# A Three-Helix Minibinder on the Galactitol IIA Component

## The surface to be covered

Let us begin with the target's surface. The binder covers a patch made of helix, strand and loop, where greasy side chains lie beside polar and charged ones. The protein is the galactitol-specific IIA component of the PTS system from Lactobacillaceae, part of the machinery with which bacteria take up and phosphorylate sugars. All structures and rankings here were computed; the binding effects are plausible, but they are predictions, not measurements.

Target sequence: MFSKSLVNLNVCVNNADELFDFIGKDAHEKGFANENYVRGLKKREAQYPTGLIFSDIKLALPHVDSIYINKPFIYVAKNAFPLKWFQMGDSKEMEVNNFLFLGIKEPQKQVGLLSSIIASFQDKSFVDDFKKIDTSDVMVKLMINKFAQIAV

The starting design was a 66-residue helical minibinder, and it served as the first reference.

Starting binder sequence: SKKAEVRRLTKELLAKTKAKAKVKSGENLKKAKKAARFGRKVLASNDYEEMSYNQDALVKYLYMAK

Here is the predicted structure of the unmutated complex.
């Protein structure tokens, strides 16, 4: 589920479409998602946005139907500057530069994964660590330590 | 079935929304009510994409309510 090859803390794109092209192509090339993944990301996020505003951080959680997923994964991405995004639930406008792309292969595990992510990003200690980490190795260790018990 | 498991988990979360609605007020009561509405939409859905969306909103409003 976790790999340092699924972490990119230095993304520099201008909008959601470019982000999905960049991260989605990379996940596909690495065998985690199929050739239709990028199209699925763009469609799903446009229809059902995933942005979340926490007290100390903003986050989006792009995810798609399990038909696009070959192997379960979480891809951590940080963009150099905030991107226009929309909030989960009410579609209100927001900005975000932190992303967890969720490769969910089993739909019944979505609730548990989302619940755990929300709990973690409400934890100031975890968020402080997440914000200051600037290397893939350290980030993947943080994520494994926090989320290792969750199968997706 | 995986849809049945999604619905079973949703029923558990709906019980939590009702418990919160009994003790919350103001904006947090509104969030608990929203969570319950989205939970009911999951139970009414037969499409995975619709279930996924409604489940996301349910979890957001249930667990991000103060």
């Amino acid at each position: 589920m976790f790999s340092k090859s699924l972490v990119n803390l230095n993304v520099c794109v201008n909008n959601a479409d470019e982000l999905f092209d960049f991260i989605g192509k990379d996940a596909h090339e690495k065998g985690f998602a199929n050739e239709n993944y990028v199209r699925g990301l763009k469609k799903r996020e446009a229809q059902y946005p995933t942005g979340l505003i926490f007290s100390d951080i903003k986050l989006a959680l792009p995810h798609v139907d399990s038909i696009y997923i070959n192997k379960p994964f979480i891809y951590v991405a940080k963009n150099a500057f905030p991107l226009k995004w929309f909030q989960m639930g009410d579609s209100k406008e927001m900005e975000v530069n932190n992303f967890l792309f969720l490769g969910i292969k089993e739909p019944q595990k979505q609730v548990g994964l989302l619940s755990s992510i929300i709990a973690s990003f409400q934890d100031k200690s975890f968020v402080d660590d997440f914000k200051k980490i600037d290397t893939s190795d350290v980030m993947v260790k943080l994520m494994i330590n926090k989320f290792a018990q969750i199968a997706v | 079935s995986k849809k049945a498991e999604v619905r079973r988990l949703t029923k558990e979360l709906l019980a939590k929304t009702k418990a919160k609605a009994k003790v919350k007020s103001g904006e947090n009561l509104k969030k608990a009510k929203k969570a319950a509405r989205f939970g009911r939409k999951v139970l009414a859905s037969n499409d995975y994409e619709e279930m996924s969306y409604n489940q996301d909103a349910l979890v957001k409003y249930l667990y991000m309510a103060k």

On the target, Val111, Leu114, Ser115 and Ile118 form a helical strip, with Leu52 and Phe54 on nearby strands. Arg44 brings positive charge, Asp65 negative charge, and the loop at Met88 and Gly89 offers exposed backbone. The binder's third helix did most of the work. Its Asp56 formed a salt bridge with the target's Arg44, its Val59 lay along the helical strip, and its Lys60 hydrogen-bonded to the backbone of Met88. The binder's first helix added lighter contacts, including Leu13 against the target's Val111.

Each candidate below was compared with the reference of the moment.

## E49W + Q55W

The first candidate carried two mutations to tryptophan in the binder's third helix. Glu49 had rested against the target's Tyr48, and Gln55 against its Val111.

The candidate ranked worse, so the reference stayed as it was. This was not for lack of contact: Trp49 reached the target's Lys43, Arg44 and Tyr48 and hydrogen-bonded to Gln47, while Trp55 touched Pro107, Gln110 and Val111. Elsewhere, however, the binder's Ser52 lost its hydrogen bonds to the target's Gln110. A likely reason is that the bulk of the two rings disturbed polar contacts nearby, though the pair was not separated.

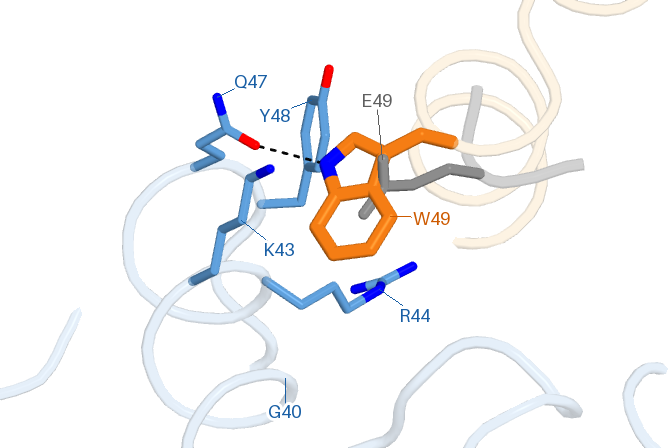
Close-up of E49W, with the old side chain in gray, the new one in orange, and the target's Gly40, Lys43, Arg44, Gln47 and Tyr48 in blue. Here and below, any dashes link polar atoms that lie close in one sampled model; some don't hold up in repeat predictions, and the text doesn't count them.

## E5Q + L13E

Next came two mutations in the binder's first helix. Glu5 had lain against the target's Gln108, and Leu13 against its Val111.

Predicted binding was greatly reduced, and the reference did not change. The model could not place either new side chain reliably, so there were no new contacts to read. The chemistry allows one inference: L13E put a charge where a greasy side chain had met the target's valine. Gln5 may have contributed too.

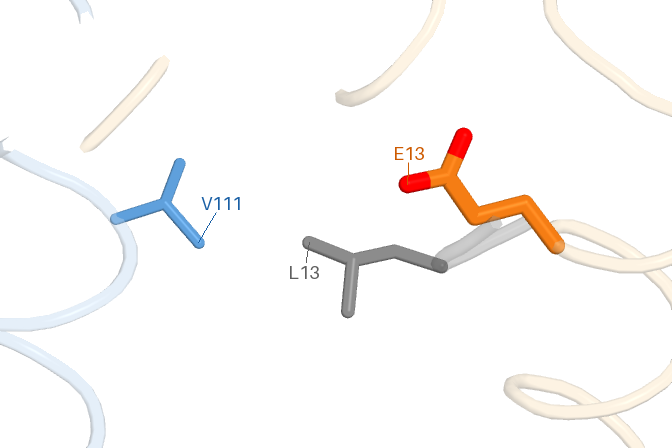
Close-up of L13E, laid onto the earlier design's pose, with the target's Val111.

## D56T + A57V

This candidate changed two neighbors in the binder's third helix. Asp56 held the salt bridge with the target's Arg44, hydrogen-bonded to His63 and Gln110, and rested on Met88 and Leu114. Ala57 only grazed the target's Gly89.

The candidate ranked better, and both mutations were carried forward into a new reference. Thr56 kept contact with the target's Met88, Gln110 and Leu114 but gave up the salt bridge. Val57 now sat firmly against Gly89, and the binder's Lys2 gained a salt bridge with the target's Asp65. The larger nonpolar side chain at 57 probably helped; whether Thr56 helped or was merely tolerated, the pair cannot say.

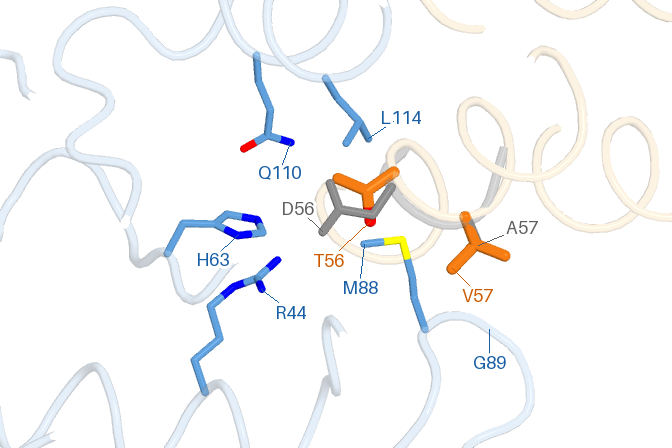
Close-up of D56T and A57V, with the target's Arg44, His63, Met88, Gly89, Gln110 and Leu114.

## L9I + E49P + E50D

Three mutations came together here. In the new reference, the binder's Leu9 touched the target's Gln108. Its Glu49 formed a salt bridge with the target's Arg44 but also sat near the like-charged Asp65, and its Glu50 brushed Tyr48.

The combination was predicted to be very harmful, and the reference was kept. None of the three new side chains had a trustworthy position, so the contacts explain nothing directly. Proline is the natural suspect, since it fits poorly within a helix, but no candidate tested it alone.

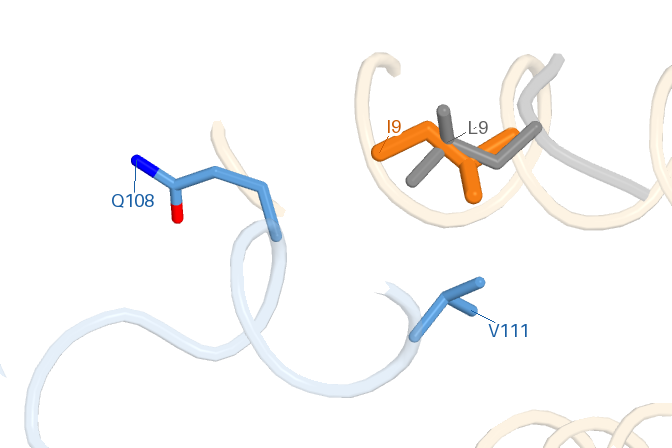
Close-up of L9I, with the target's Gln108 and Val111.

## F38H + Q55L

One mutation fell in the binder's second helix, where Phe38 skimmed the target's Gly89. The other returned to position 55, where Gln55 lay against Val111.

Predicted binding was essentially unchanged, and the reference stayed in place. His38 made no lasting contact with the target, while Leu55 still rested on Val111. The binder's Ser52 lost its hydrogen bond to the target's Gln110, and its Glu5 and Val6 shifted onto Pro107. Leucine is similar in size to glutamine and suits a valine neighbor, which may be why the change was tolerated.

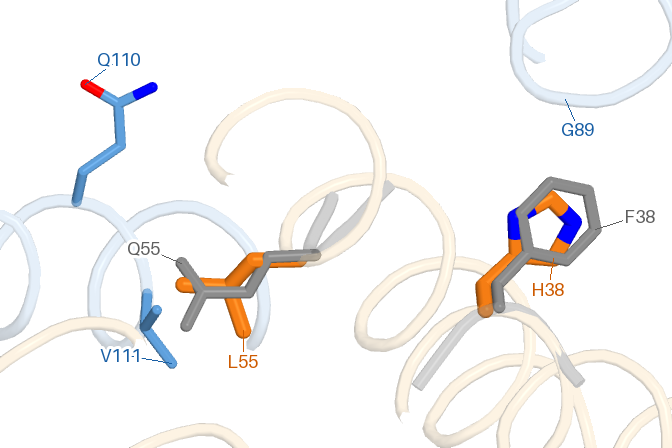
Close-up of Q55L and F38H, with the target's Gly89, Gln110 and Val111.

## Q55T + Y63L + M64K

All three of these mutations were in the binder's third helix. Gln55 touched the target's Val111. Tyr63 rested on Ser115, with its backbone hydrogen-bonded to Gln122, and Met64 nestled against Phe54 and Ile118.

This candidate ranked far worse and was not adopted. Thr55 kept its valine contact, and Leu63 kept the backbone bond and added Ile118. Lys64, however, left the greasy pair and hydrogen-bonded to the backbone of the target's Ile53. Losing that nonpolar contact to a charged side chain is the likeliest cause, although the binder's Lys2 also lost its salt bridge with the target's Asp65.

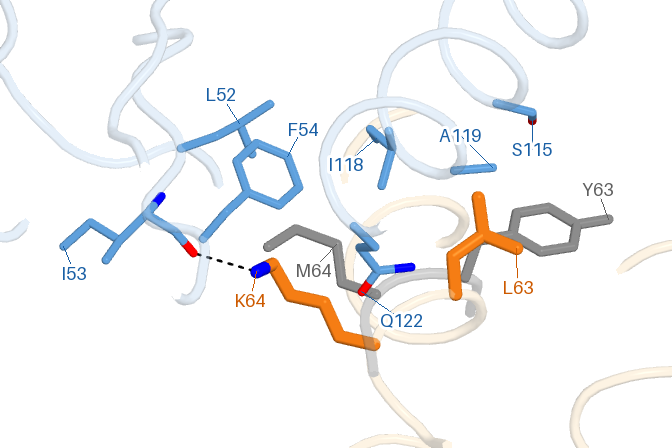
Close-up of Y63L and M64K, with the target's Leu52, Ile53, Phe54, Ser115, Ile118, Ala119 and Gln122.

## E5L + L9I + E50D

Here L9I and E50D reappeared, this time with E5L. The binder's Glu5 and Leu9 both lay against the target's Gln108, and Glu50 grazed Tyr48.

Predicted affinity was much lower, and the reference held. No new side chain was placed with confidence. E5L did swap a charge for a greasy side chain beside the polar Gln108, a plausible mismatch. Since L9I and E50D had now appeared together in two poor candidates, neither could be cleared or blamed.

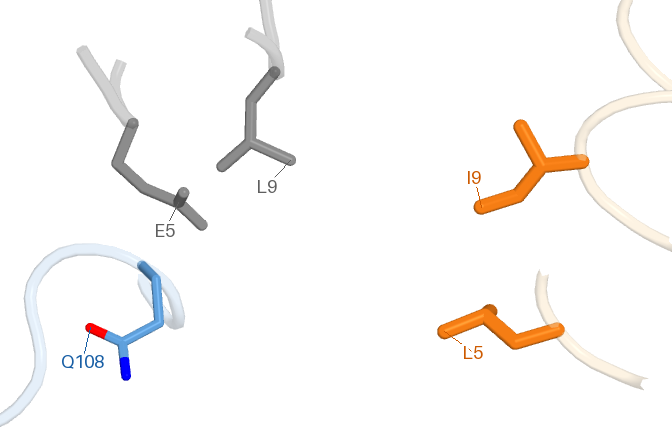
Close-up of E5L and L9I, laid onto the earlier design's pose, with the target's Gln108.

## Y53F + V57N + M64K

The third helix was changed at three points. The binder's Tyr53 leaned on the target's Tyr48 and hydrogen-bonded to the backbone of Gly89. Val57 sat against that same glycine, and Met64 against Phe54 and Ile118.

The candidate ranked far worse, leaving the reference untouched. The model offered no dependable contacts for the replacements. All three moved away from what the site had been using: Phe53 lacked the hydroxyl, Asn57 was more polar than valine, and Lys64 again brought charge to a greasy spot. Their shares cannot be divided.

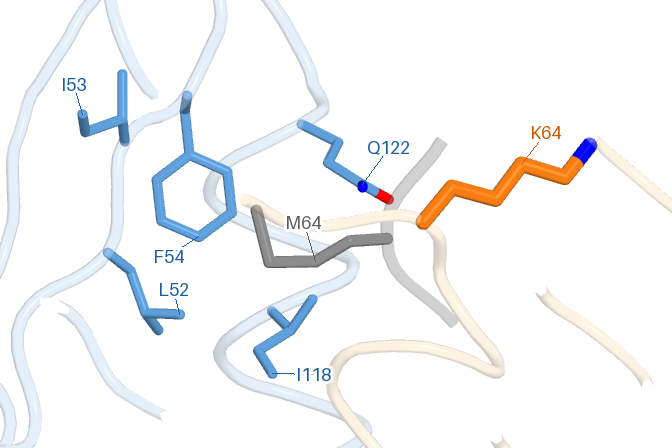
Close-up of M64K, with the target's Leu52, Ile53, Phe54, Ile118 and Gln122.

## F38Y + Y53F + K60R

Y53F returned in different company. The binder's Phe38 skimmed the target's Gly89, and Tyr53 held its contacts with Tyr48 and the Gly89 backbone. Lys60 rested on Leu52 and Met88 and hydrogen-bonded to the Met88 backbone.

These changes together were predicted to be very harmful, and the reference remained. Tyr38 behaved much like Phe38. Phe53 still met the target's Tyr48 but lost the hydrogen bond to Gly89, while Arg60 kept its hydrogen bond and lost its contact with the Met88 side chain. The missing hydroxyl at 53 is a reasonable suspect, with Arg60 a possible accomplice.

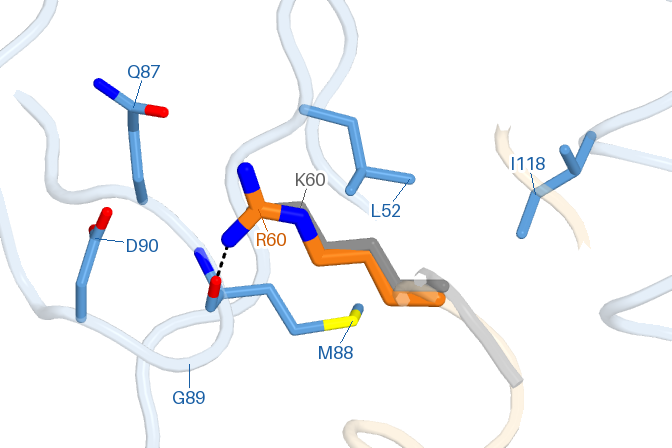
Close-up of K60R, with the target's Leu52, Gln87, Met88, Gly89, Asp90 and Ile118.

## E5S + Y53R + K60L

Positions 53 and 60 changed again, alongside position 5. The binder's Glu5 touched the target's Gln108, Tyr53 served Tyr48 and Gly89, and Lys60 served Leu52 and Met88.

The candidate ranked far worse, and the reference stood. Ser5 found no lasting partner. Arg53 hydrogen-bonded to the target's Tyr48 but lay against Arg44, and Leu60 kept its greasy contacts without the hydrogen bond to the Met88 backbone. Placing one positive side chain against another probably hurt, as may the lost hydrogen bonds at 53 and 60.

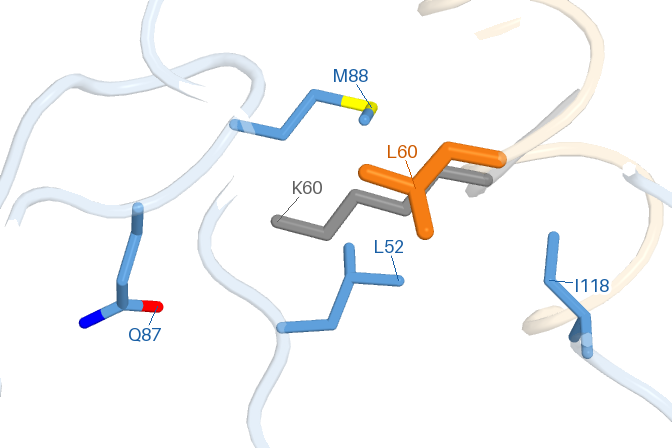
Close-up of K60L, with the target's Leu52, Gln87, Met88 and Ile118.

## V23T + S52D + T56D

One mutation here lay away from the target: the binder's Val23, in the first helix, touched nothing on it. In the third helix, Ser52 hydrogen-bonded to the target's Gln110, and Thr56 rested on Met88, Gln110 and Leu114. T56D restored the starting residue, now beside Val57.

The candidate ranked better, and all three mutations were carried into the new reference. Asp52 and Asp56 both formed salt bridges with the target's Arg44. Asp52 kept the bond to Gln110, and Asp56 regained those to His63 and Gln110. Two negative charges facing a positive one offer a sensible explanation, though the split between them is unknown. Thr23 still touched nothing, so the contacts assign it no role.

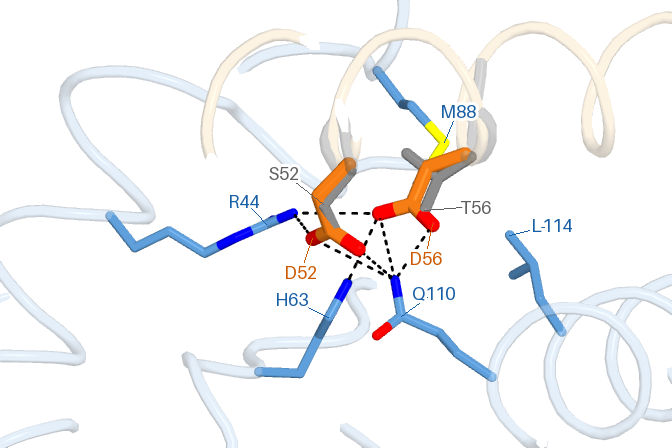
Close-up of T56D and S52D, with the target's Arg44, His63, Met88, Gln110 and Leu114.

## E5D + L9E

Back in the first helix, the binder's Glu5 now only grazed the target's Gln108, and Leu9 lightly met Gln108 and Val111.

Predicted affinity hardly moved, and the reference was retained. Asp5 lost its faint contact, while Glu9 rested on Val111. With so little contact at stake beforehand, both changes were apparently harmless, at least as a pair.

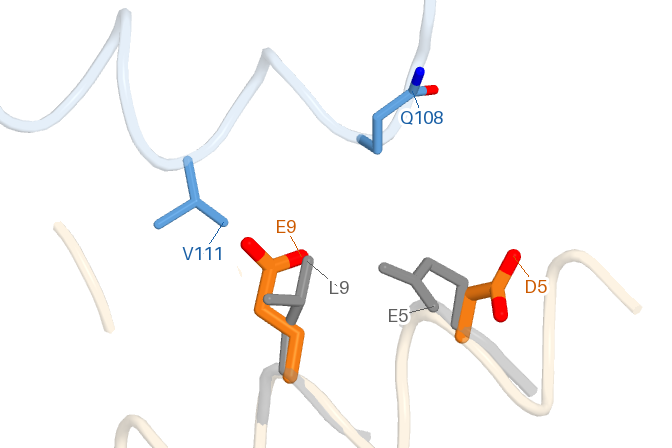
Close-up of L9E and E5D, with the target's Gln108 and Val111.

## K2Y + D56Y

Two charged residues became tyrosines. The binder's Lys2 had paired with the target's Asp65, and Asp56 with Arg44, along with its hydrogen bonds to His63 and Gln110.

Predicted binding was sharply reduced, so the reference was unchanged. Tyr2 moved to the target's Pro107. Tyr56 touched His63, Met88, Gln110 and Leu114, yet both salt bridges were gone. The lost charge pairing is the likely reason, and the extra ring contacts did not make up for it.

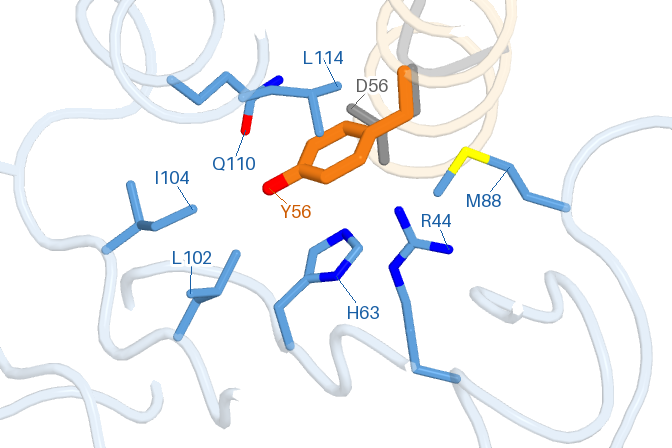
Close-up of D56Y, with the target's Arg44, His63, Met88, Leu102, Ile104, Gln110 and Leu114.

## D52Q + V59E + K66R

The binder's Asp52 held the target's Arg44 and Gln110. Val59 lay across Val111, Leu114 and Ser115, and Lys66, near the end of the chain, rested on Gln122.

The candidate ranked far worse and was set aside. Gln52 made only faint contacts, Glu59 kept Leu114 alone, and Arg66 just skimmed Gln122. The binder's unmutated Asp56 also lost its salt bridge with the target's Arg44. A charge at 59, facing a largely nonpolar strip, probably did much of the harm, with the lost charge at 52 perhaps adding to it.

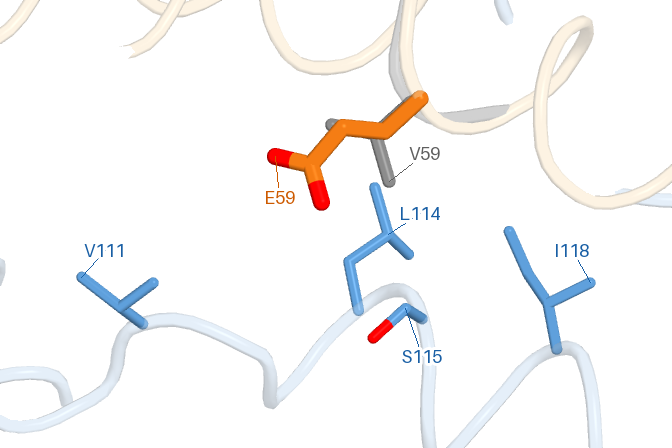
Close-up of V59E, with the target's Val111, Leu114, Ser115 and Ile118.

## D47I + Q55W + V57I

In this candidate the binder's loop residue Asp47, which grazed the target's Tyr48, became isoleucine. Gln55, against Val111, became tryptophan, and Val57, against Gly89, became isoleucine.

Together they were predicted to be very harmful, and the reference kept its place. The replacements had no reliable positions, so the cause stays open. Excess bulk is one possibility, given that all three side chains grew.

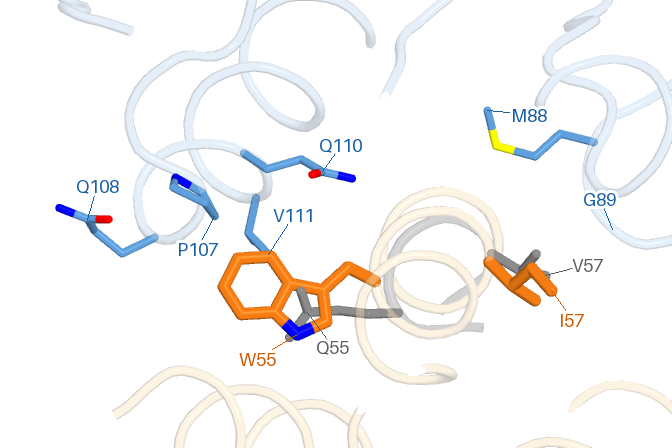
Close-up of Q55W and V57I, with the target's Met88, Gly89, Pro107, Gln108, Gln110 and Val111.

## Y53W + M64Q

The binder's Tyr53 still bridged the target's Tyr48 and the Gly89 backbone. Met64 now rested on Leu52 and Phe54.

The candidate ranked worse, and the reference survived. Trp53 spread over Tyr48, Pro49, Met88 and Gly89 but lost the hydrogen bond. Gln64 made only passing contact with Ile53, Ile118 and Gln122. The likely cost was a lost hydrogen bond at 53, a lost greasy contact at 64, or both.

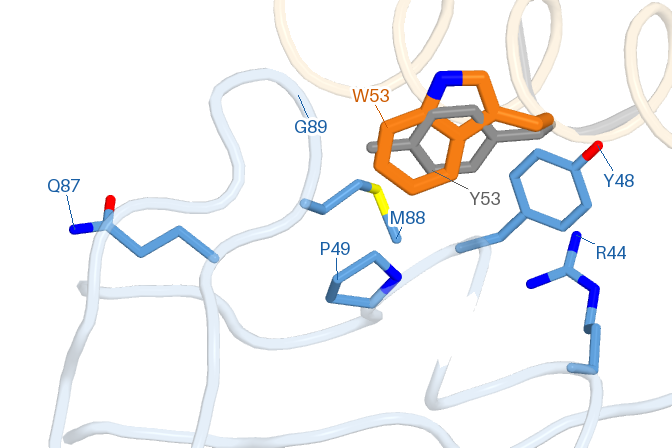
Close-up of Y53W, with the target's Arg44, Tyr48, Pro49, Gln87, Met88 and Gly89.

## Q55N + D56E + K60Q

Three polar swaps followed. The binder's Gln55 touched the target's Val111, Asp56 held Arg44, His63 and Gln110, and Lys60 held the Met88 backbone while resting on Leu52.

Predicted affinity decreased severely, and nothing was carried forward. No replacement was placed dependably. D56E preserved the charge, so charge alone may not satisfy this position; the longer side chain may fit less well. Asn55 and Gln60 could equally be responsible.

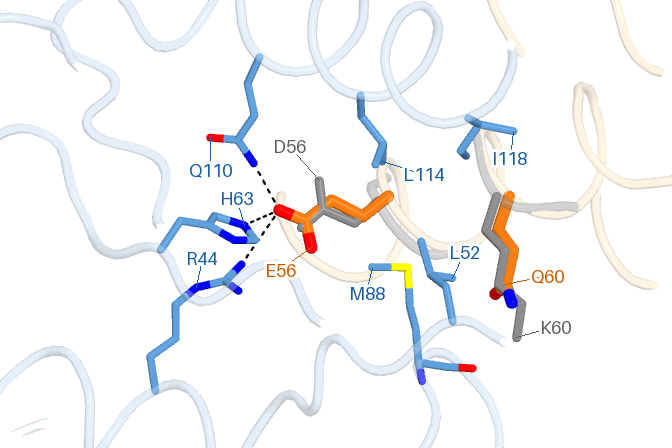
Close-up of D56E and K60Q, with the target's Arg44, Leu52, His63, Met88, Gln110, Leu114 and Ile118.

## A32L + D52Q + V57L

The binder's Ala32, in the second helix, touched nothing on the target. Asp52 paired with Arg44 and hydrogen-bonded to Gln110, and Val57 lay against Gly89.

This combination ranked worse, and the reference did not move. Leu32 still touched nothing. Leu57 added Met88 to its glycine contact, but Gln52 merely brushed Pro107 and Gln110, and the binder's Lys2 lost its salt bridge with the target's Asp65. Losing the negative charge at 52 is the simplest explanation.

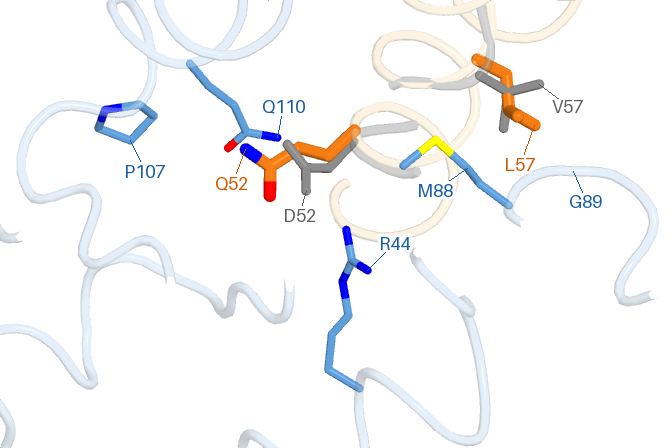
Close-up of V57L and D52Q, with the target's Arg44, Met88, Gly89, Pro107 and Gln110.

## V57S + Y63M

The binder's Val57 sat against the target's Gly89. Tyr63 rested on Ser115, its backbone bonded to Gln122.

Predicted binding was about the same, so the reference stayed. Ser57 made only light contact with Met88 and Gly89. Met63 kept the backbone bond and touched Ser115, Ile118 and Ala119. The added nonpolar contact at 63 may have offset the loss at 57, or neither position may matter much.

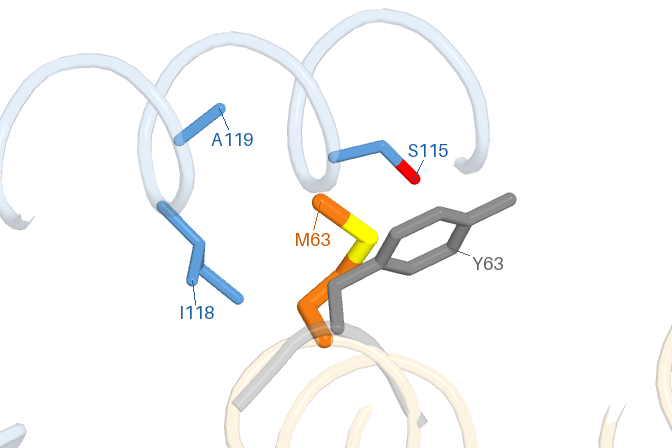
Close-up of Y63M, with the target's Ser115, Ile118 and Ala119.

## The best design

The best design was the reference set by V23T + S52D + T56D. It ranked far better than the start, from which it differed by V23T, S52D and A57V; position 56 was aspartate again.

Final binder sequence: SKKAEVRRLTKELLAKTKAKAKTKSGENLKKAKKAARFGRKVLASNDYEEMDYNQDVLVKYLYMAK

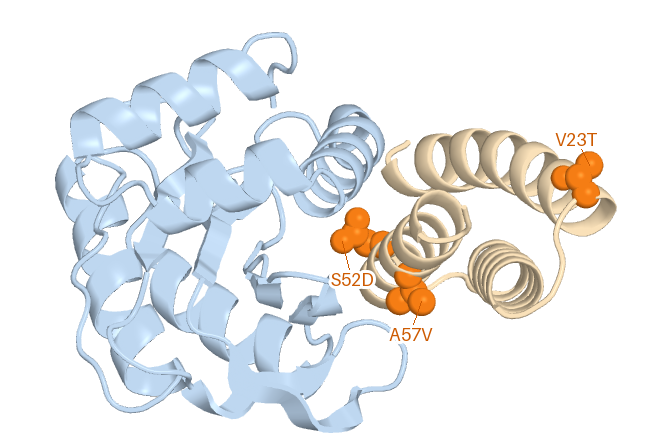
The whole final complex, with the target in pale blue, the binder in pale orange, and the side chains that differ from the start as orange spheres.

## What this target wants from a binder

The predictions favored a third helix with a charged center and greasy flanks. Facing the target's Arg44, they favored aspartate at binder positions 52 and 56. Thr56 was accepted once, alongside A57V, but the candidate that restored Asp56 and added Asp52 ranked better still. Tyrosine and glutamate at 56, and glutamine at 52, appeared only in losing combinations.

At 53, tyrosine was favored for joining an aromatic ring to a hydrogen bond with the Gly89 backbone; phenylalanine, arginine and tryptophan all came with losses. At 60, lysine was favored for combining greasy contact with a hydrogen bond to the Met88 backbone. Arginine, leucine and glutamine fared badly there, always in company.

Along the target's nonpolar strip, the predictions favored valine at 59 and methionine at 64, and gave reason to avoid charge at either. Leu13 looked similar, on the evidence of a single combination. Position 55 accepted leucine, while tryptophan, threonine and asparagine arrived in losing sets. Position 57 seemed to want something modest in size: valine came with a gain and serine with no change, whereas asparagine, isoleucine and leucine came with losses.

Lys2, opposite the target's Asp65, seemed worth keeping, though its loss was never tested alone. Positions 5 and 9 tolerated acidic residues together, and 63 accepted methionine. The broader lesson is that more contact was not enough: large rings often touched more of the target and still ranked worse when charge pairs or hydrogen bonds were lost.